Scientist: The surface our nanobody covers is a patch of loops and neighbouring helices, with exposed aromatic side chains among polar and charged ones. It belongs to a thioredoxin family protein from Betaproteobacteria, possibly a single domain of it.

The target is: MTINKIAQGLHRLLLASLLVLGLAQAALAEPARAYTDAAFKAAMAEGKAVLVEVHADWCPACKKQAPLLDALSQEAPYTTIVRFRVDFDQPGTALKTLKVNSQASLLLFKGNKEIARSAFDLDPRSIRTMLAKAG

The starting nanobody is: EVQLVESGGGLVQPGGSLRLSCVGSGRIDRLESIGWYRQAPGQEPEFLARILYDGGTYYADSVKGRFTISRDLAKSTVYLQMDYLKPEDTAVYYCNAQYFFSPDNAWGQGTQVTVSS

Modelled complex:
């Protein structure tokens, strides 16, 4: 086997490994991003499922809800859901735009439509059922 | 349902101080938090400060260092001390109560603060 054939085989193995690693990284859920109207509209325009989480750091329900959302977002059907977080105390226009009145609210969007919402849902099975509607 | 009544608003010159009071109809340490908001005409309410059931406090960046929230549990009252007032602080000031594990909340009727020469 010539040096060029060994280098070609190693190059193809390296490219295949990078592709597999890239696909594995793409399968992992992204952390929730700060909500902006522009980023929200862009994700919707790309045809993505979008979860909006209304959060306050002082809120005990939010403190319980956040780790549940983080864990559920890592489950394979849900890793592609784009997550935004609204700061309930400094929301800009988000609360008015989304017609949300309380912290610990979850809003799910797909196909340029809101398809589900809840407030103060702390049950991981209920949240999973909600997320499943996106897909 | 908790009822909240604000008082202490008025006309004050720039650089002056006011203390607002929010009196609750029941025990305020059974509420998750009581906060202060303000609203100028045609604008959304702006969060200012919040005192939690355990006495912890939280402030908006816009008022940190000038406004102080405190409470007197025996009087069922939350205070907002406002120092170094500016014309842009002119608004109706509301207190708001959040219940534990509930989207429900209660608002007072507001007190006018006017900062003008």
């Amino acid at each position: 086997m010539t040096i060029n054939k060994i280098a070609q085989g190693l190059h193809r193995l390296l490219l295949a490994s990078l592709l597999v690693l890239g696909l594995a990284q793409a399968a992992l859920a992204e952390p929730a991003r700060a909500y902006t109207d522009a980023a929200f509209k862009a994700a919707m325009a790309e045809g993505k499922a979008v979860l909006v989480e209304v959060h306050a750091d002082w809120c005990p329900a939010c403190k319980k809800q956040a780790p549940l959302l983080d864990a559920l977002s890592q489950e394979a059907p849900y890793t592609t859901i784009v997550r935004f977080r609204v700061d309930f105390d400094q929301p800009g226009t988000a609360l008015k735009t989304l017609k949300v009145n309380s912290q610990a609210s979850l809003l799910l969007f797909k196909g340029n439509k809101e398809i589900a919402r809840s407030a103060f849902d702390l049950d991981p099975r209920s949240i999973r059922t909600m997320l499943a509607k996106a897909g | 349902e908790v009822q909240l009544v604000e008082s202490g608003g008025g006309l004050v010159q720039p650089g002056g101080s006011l203390r607002l009071s929010c009196v609750g109809s029941g025990r305020i340490d059974r509420l998750e938090s009581i906060g202060w908001y303000r609203q100028a005409p045609g604008q959304e309410p702006e969060f200012l400060a919040r005192i939690l059931y355990d006495g912890g406090t939280y402030y908006a960046d816009s008022v940190k260092g000038r406004f102080t929230i405190s409470r007197d549990l025996a009087k069922s009252t939350v205070y907002l001390q406002m120092d170094y007032l500016k014309p842009e602080d002119t608004a109706v000031y509301y207190c708001n109560a959040q219940y534990f594990f509930s989207p429900d909340n209660a608002w007072g009727q507001g007190t006018q603060v006017t900062v003008s020469s």

How do they meet, numbering each chain sequentially rather than by an antibody scheme?

Colleague: Every structure and binding outcome here comes from computation, not experiment. The binder's Glu32, Arg50, Leu52 and Tyr58 gather around target Trp58, and its CDR3 reaches target Pro60, Gln103 and Phe120. Binder Arg50 and Glu44 form salt bridges with target Asp89 and Lys96, respectively. Each trial is compared with the reference, the best design so far.

Scientist: What does p.Ser33Arg do in CDR1?

Colleague: It is predicted to be deleterious. Ser33 only grazes target Trp58, and with arginine the binder has no reliable placement. A long, charged side chain may not fit there.

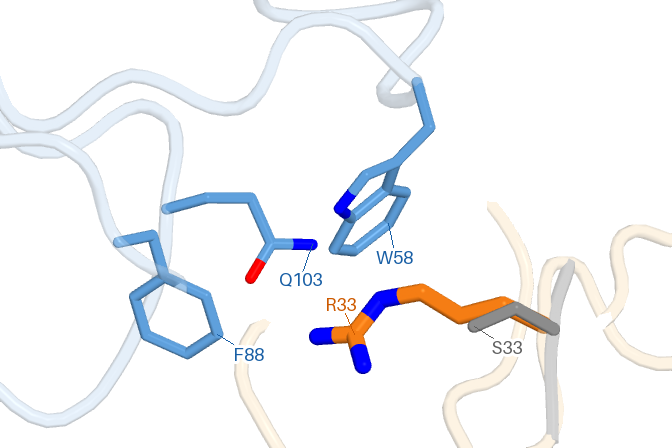
The p.Ser33Arg variant is laid onto the earlier pose near target Trp58, Phe88 and Gln103, with the old side chain gray, the new one orange and target residues blue. The close-ups each come from a single predicted structure, whose polar contacts are dashed; the description keeps to bonds found in a majority of the models.

Scientist: And p.Glu32Asp+p.Arg50Lys, in CDR1 and CDR2?

Colleague: That scores far below the reference. Glu32 lies against target Trp58 and Pro60, while Arg50 touches Trp58 and pairs with Asp89. Both charges are conserved, yet the model finds no convincing pose. Reach and shape probably matter, though the two substitutions can't be separated here.

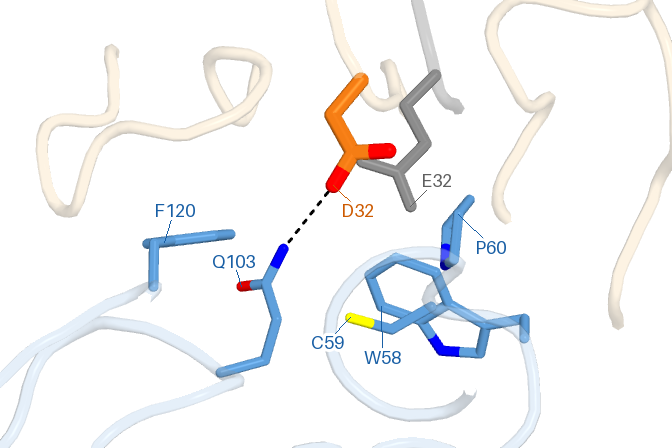
The p.Glu32Asp substitution is shown with target Trp58, Pro60 and Gln103.

Scientist: How about p.Phe101Val+p.Ser102Asp in CDR3?

Colleague: Predicted affinity is much lower. Binder Phe101 spans target Pro60, Ala61, Lys64 and Leu122, and binder Ser102 brushes Phe120. The variant's position is uncertain. Valine may be too small to replace the ring, and aspartate may be unwelcome beside a nonpolar surface.

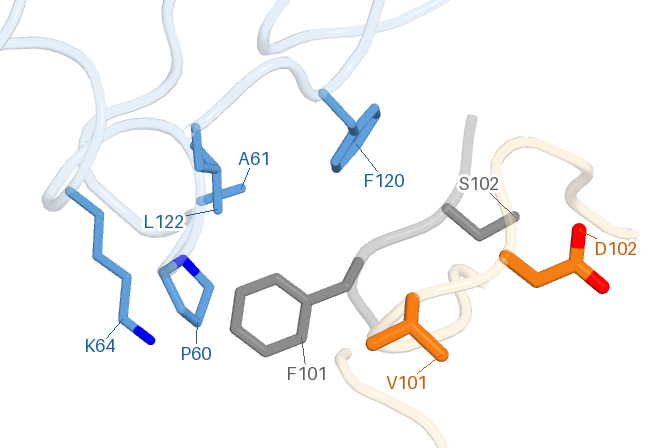
The p.Phe101Val+p.Ser102Asp variant is laid onto the earlier pose near target Pro60, Ala61, Lys64, Phe120 and Leu122.

Scientist: What happens with p.Leu52Ile+p.Gln98Leu, in CDR2 and CDR3?

Colleague: It comes out far ahead in the prediction and becomes the reference, with both substitutions carried forward. Ile52 rests on target Trp58, as leucine does. Position 98 trades a hydrogen bond to target Gln103 for packing against Trp58. Better nonpolar cover of the tryptophan could explain the gain, but neither substitution can take sole credit.

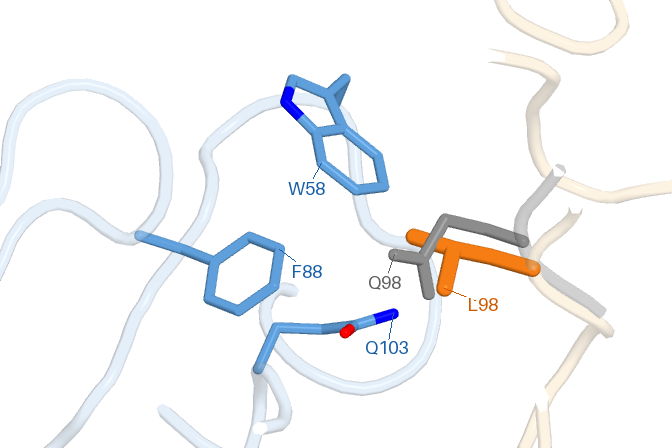
The p.Gln98Leu substitution is shown with target Trp58, Phe88 and Gln103.

Scientist: From there, what does p.Ile52Met+p.Phe101Asn do?

Colleague: It is predicted to destabilize the complex. Methionine still meets target Trp58, but the binder's new Asn101 only skims Ala61 and Phe120, in place of the ring's broad contact. Binder Phe100 also loses target Pro60. The lost aromatic packing is the likelier cause, although methionine may contribute.

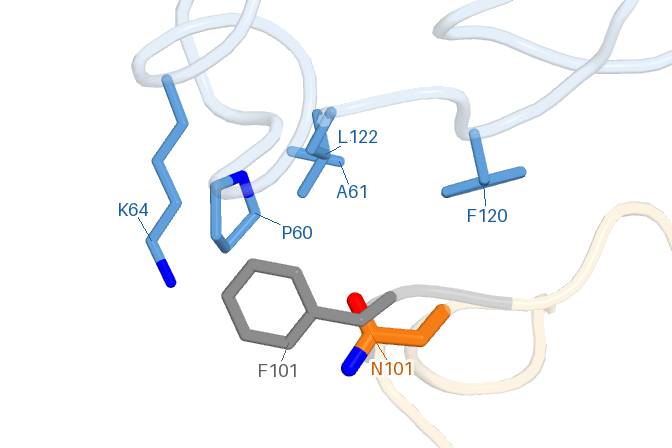
The p.Phe101Asn substitution is shown with target Pro60, Ala61, Lys64, Phe120 and Leu122.

Scientist: Further along CDR3, what about p.Pro103Tyr+p.Asn105Thr?

Colleague: The pair is predicted to be strongly deleterious. Binder Pro103 sits against target Ala119 and Phe120, and Asn105 just reaches target Asn101. No dependable pose emerges for the variant. Proline restricts the backbone, so replacing it with a bulky ring could disturb both loop shape and fit, with threonine's part unresolved.

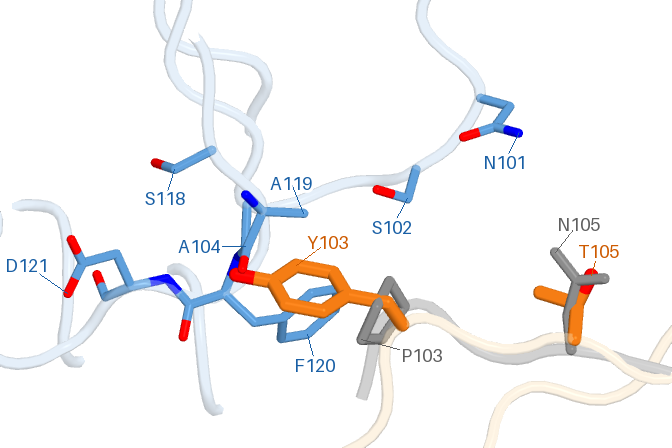
The p.Pro103Tyr+p.Asn105Thr variant is laid onto the earlier pose near target Asn101, Ala119 and Phe120.

Scientist: How does p.Leu98Tyr+p.Phe101Asn fare?

Colleague: It comes out behind in the prediction. Tyr98 keeps target Trp58 and adds Phe88, and binder Ser33 settles against Trp58. Asparagine at binder position 101 again makes only glancing contact with Ala61 and Phe120. The added packing apparently can't make up for the missing phenylalanine, and tyrosine may carry its own cost.

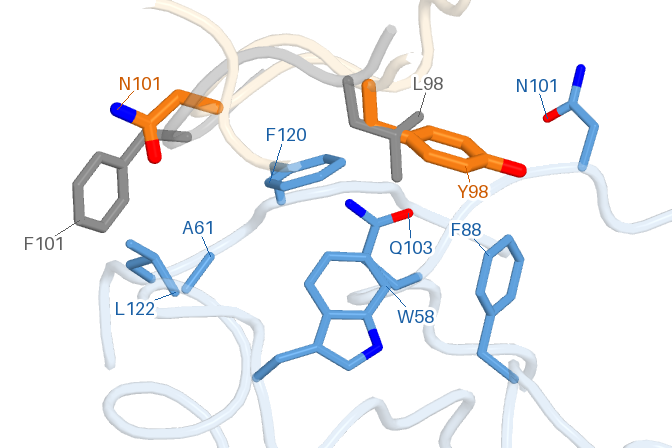
The p.Leu98Tyr+p.Phe101Asn substitutions are shown with target Trp58, Ala61, Phe88 and Phe120.

Scientist: And p.Arg50Tyr+p.Ser102Val?

Colleague: That scores far below the reference. Arg50 combines packing on target Trp58 with a salt bridge to Asp89, which neutral tyrosine cannot form. Valine replaces a serine that hardly meets target Phe120. I suspect the lost charge, but with both changed and no trustworthy pose, that is an inference.

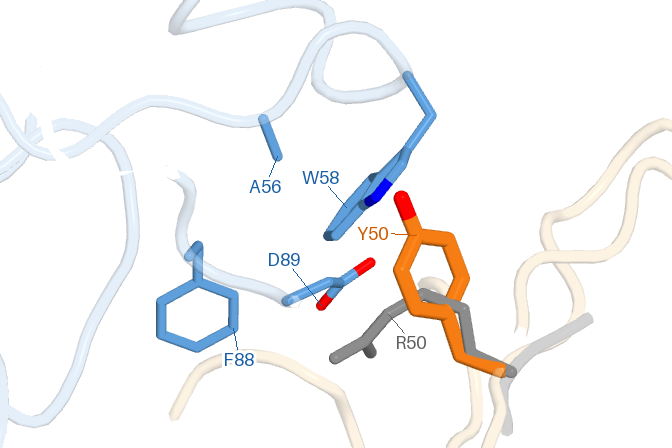
The p.Arg50Tyr substitution is shown near target Trp58, Phe88 and Asp89, with the variant laid onto the earlier pose.

Scientist: What does p.Tyr58Lys do in the binder's CDR2?

Colleague: It is predicted to be neutral, and the reference keeps tyrosine. Both side chains lie against target Trp58. Lysine's hydrocarbon stem can presumably stand in for the ring, so this contact need not be aromatic.

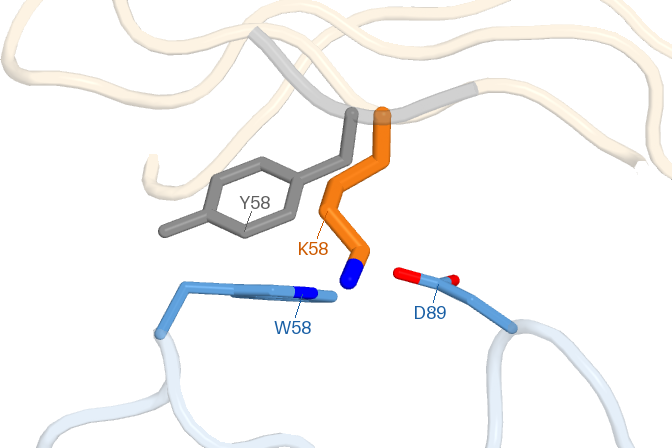
The binder's p.Tyr58Lys substitution is shown with target Trp58 and Asp89.

Scientist: What about p.Glu32Gln?

Colleague: Predicted affinity is lower. Glutamine retains target Trp58 but loses Pro60, and binder Phe101 loses Lys64. New contacts, from Leu98 to target Phe88 and from Asn105 to the backbone of target Asn101, don't compensate. The two side chains are almost the same size, so glutamate's charge or hydrogen bonding may help seat the binder.

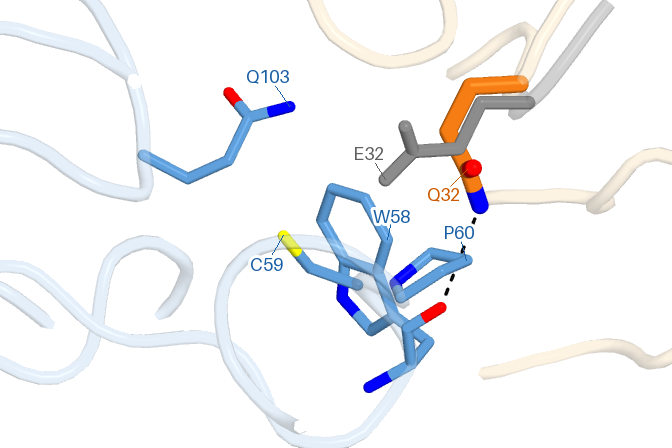
The p.Glu32Gln substitution is shown with target Trp58, Pro60 and Gln103.

Scientist: How does p.Leu98Arg do?

Colleague: It is predicted to be beneficial, and it is carried forward as the reference. Where leucine touches target Trp58, arginine packs against Phe88 and hydrogen bonds to the backbone of target Asn101. Its length and polar tip seem to suit a spot where an aromatic ring lies near an accessible backbone.

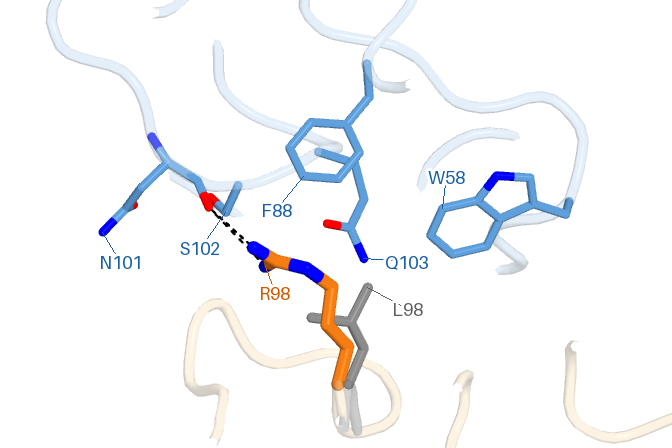
The p.Leu98Arg substitution is shown with target Trp58, Phe88 and Asn101.

Scientist: On that background, what about p.Phe101Asp+p.Ser102Tyr?

Colleague: It is predicted to destabilize the complex severely. Neither new residue holds a lasting contact, so the phenylalanine's patch from target Pro60 to Leu122 is given up. Binder Glu44, Phe100 and Pro103 also lose target Lys96, Pro60 and Ala119, respectively. A small acid is a poor match for that largely nonpolar patch, though tyrosine may share the blame.

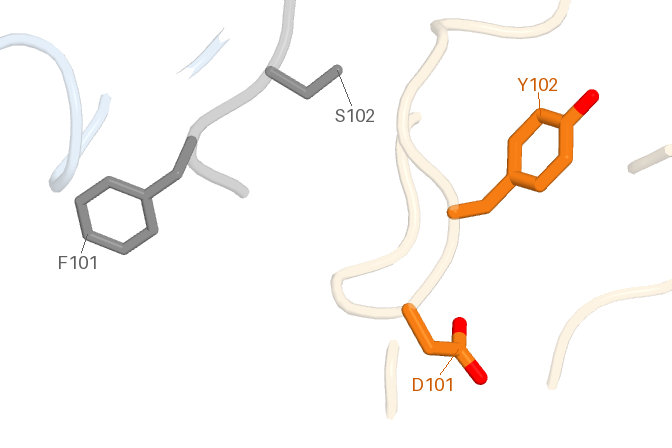
The p.Phe101Asp+p.Ser102Tyr substitutions are shown with the old binder laid onto the new pose and no target residue close enough to draw.

Scientist: And p.Arg98Gln, which restores the starting residue there?

Colleague: It scores below the reference. Glutamine only brushes target Phe88 and Gln103, the backbone hydrogen bond to target Asn101 is gone, and binder Phe101 loses Lys64. Being polar is apparently not enough without arginine's reach or charge.

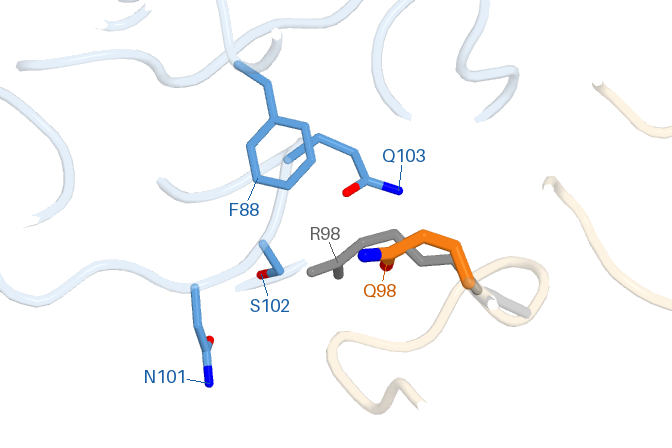
The p.Arg98Gln substitution is shown with target Phe88, Asn101 and Gln103.

Scientist: What does p.Arg50Lys do by itself?

Colleague: Predicted affinity is much lower. Lysine keeps both the Trp58 packing and the Asp89 salt bridge on the target. Elsewhere, binder Ser33 gains Trp58 and Pro103 loses Ala119. These contacts don't explain so large a drop. Arginine's flat guanidinium group may fit against the tryptophan and the carboxylate in a way lysine's amine cannot.

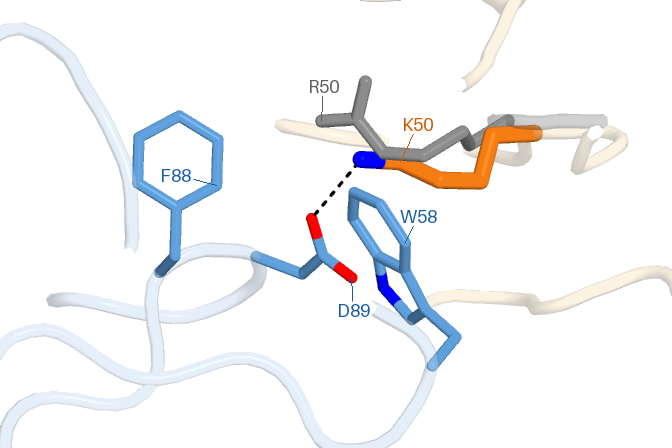
The p.Arg50Lys substitution is shown with target Trp58, Phe88 and Asp89.

Scientist: How about p.Arg98Tyr?

Colleague: It comes out far behind in the prediction. Tyrosine still lies against target Phe88 but lacks the hydrogen bond to the backbone of target Asn101. Leucine lacks it too and trails arginine by less, so the rigid ring may also fit poorly.

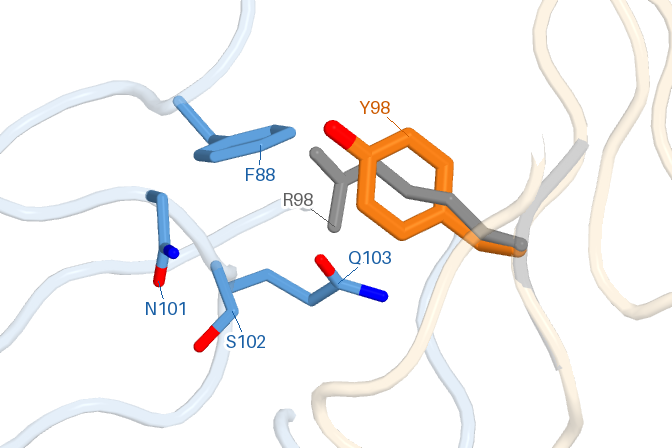
The p.Arg98Tyr substitution is shown with target Phe88, Asn101 and Gln103.

Scientist: What happens with p.Glu32Val+p.Ile52Pro?

Colleague: The pair is predicted to be deleterious. In the current reference, Glu32 touches target Trp58 and Pro60 and hydrogen bonds to Gln103, whereas valine makes no persistent contact. Pro52 stays on Trp58, but Arg50's salt bridge disappears, binder Tyr53 loses Pro60, and Pro103 loses Ala119. Binder Ser33 and Arg98 gain Trp58, and the backbone of binder Asp61 bonds to target Gln90. This looks like a shift in seating, which either substitution could cause.

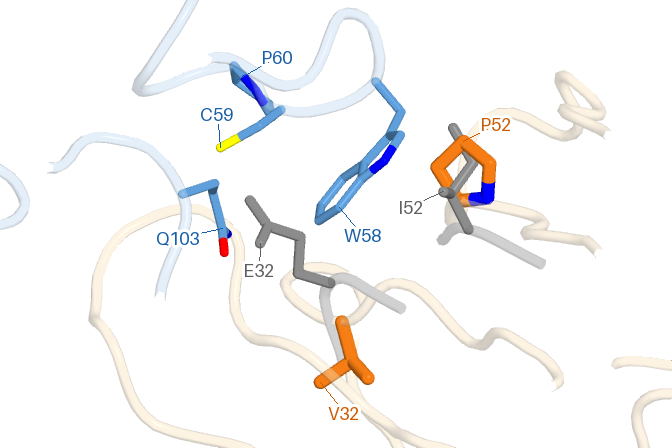
The p.Glu32Val+p.Ile52Pro substitutions are shown with target Trp58, Pro60 and Gln103.

Scientist: And p.Ile52Met+p.Arg98Phe?

Colleague: That scores far below the reference. Met52 keeps target Trp58, and Phe98 touches Trp58, Phe88 and Gln103. The backbone of target Asn101 now bonds to binder Asn105 instead of position 98. However, Glu32 loses Trp58, and binder Tyr53 and Phe100 both lose Pro60. The ring may gain its contacts at its neighbours' expense, though methionine's effect isn't isolated.

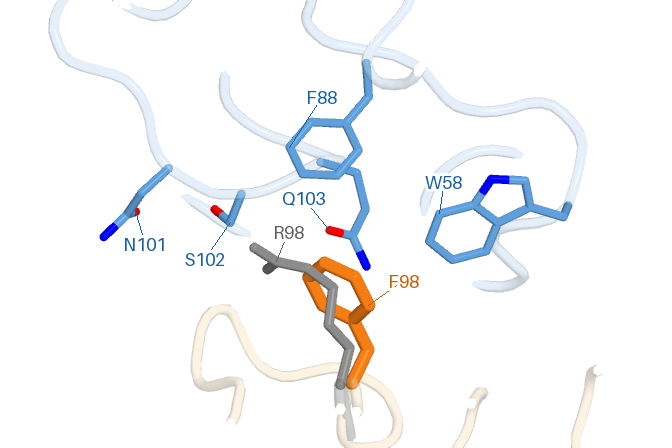
The p.Arg98Phe substitution is shown with target Trp58, Phe88, Asn101 and Gln103.

Scientist: What does p.Pro103Lys do?

Colleague: It is predicted to destabilize the complex. Lysine keeps the contact with target Phe120 but gives up Ala119. Proline's compact ring probably fits this spot better and helps hold CDR3 in shape.

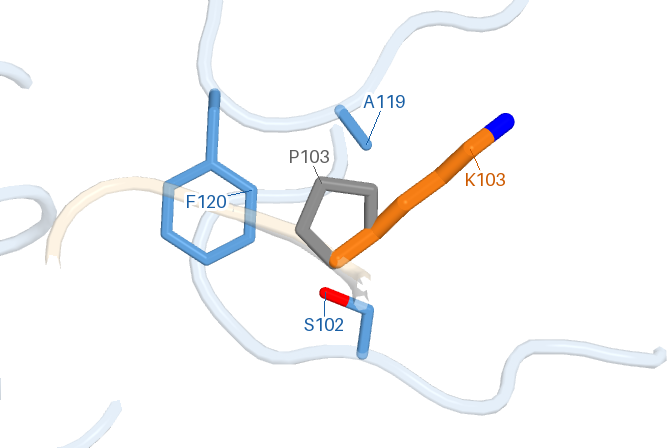
The p.Pro103Lys substitution is shown with target Ser102, Ala119 and Phe120.

Scientist: So which design is best overall?

Colleague: The one carrying p.Leu52Ile+p.Gln98Arg relative to the start. It comes out far ahead of the starting nanobody in the prediction, and its interface is modelled with confidence.

Its sequence is: EVQLVESGGGLVQPGGSLRLSCVGSGRIDRLESIGWYRQAPGQEPEFLARIIYDGGTYYADSVKGRFTISRDLAKSTVYLQMDYLKPEDTAVYYCNARYFFSPDNAWGQGTQVTVSS

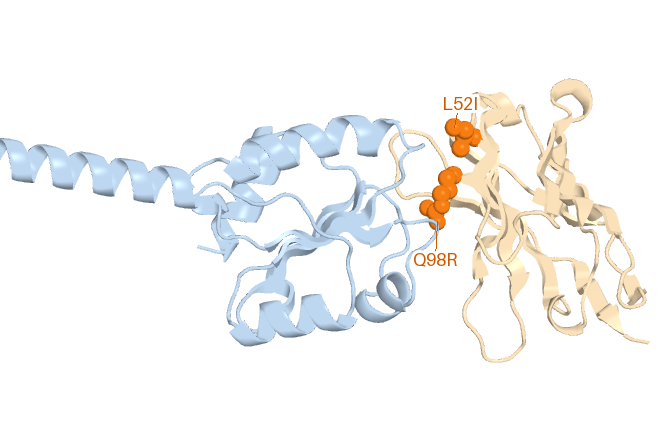
The whole final complex is shown with the target pale blue, the binder pale orange and the side chains that differ from the start as orange spheres.

Scientist: What does this target want from a binder?

Colleague: The predictions favor close packing around target Trp58, supported by well-placed polar groups. On the binder, they favor arginine at 50, against Trp58 and paired with Asp89, and glutamate at 32, reaching Trp58, Pro60 and Gln103. Isoleucine at 52 suits the tryptophan, although its own contribution is not isolated, and binder position 58 accepts tyrosine or lysine.

In CDR3, they favor arginine at 98, to engage target Phe88 and the backbone of target Asn101. They also favor phenylalanine at binder position 101, across Pro60, Ala61, Lys64 and Leu122, and proline at 103, against Ala119 and Phe120.

They argue against arginine at 33, aromatic rings at 98 and replacing the proline at 103. Small or polar residues at 101 look unfavorable too, though they appear only in paired substitutions. Even conservative swaps need caution, since glutamine at 32 and lysine at 50 both lower predicted affinity while still touching the tryptophan.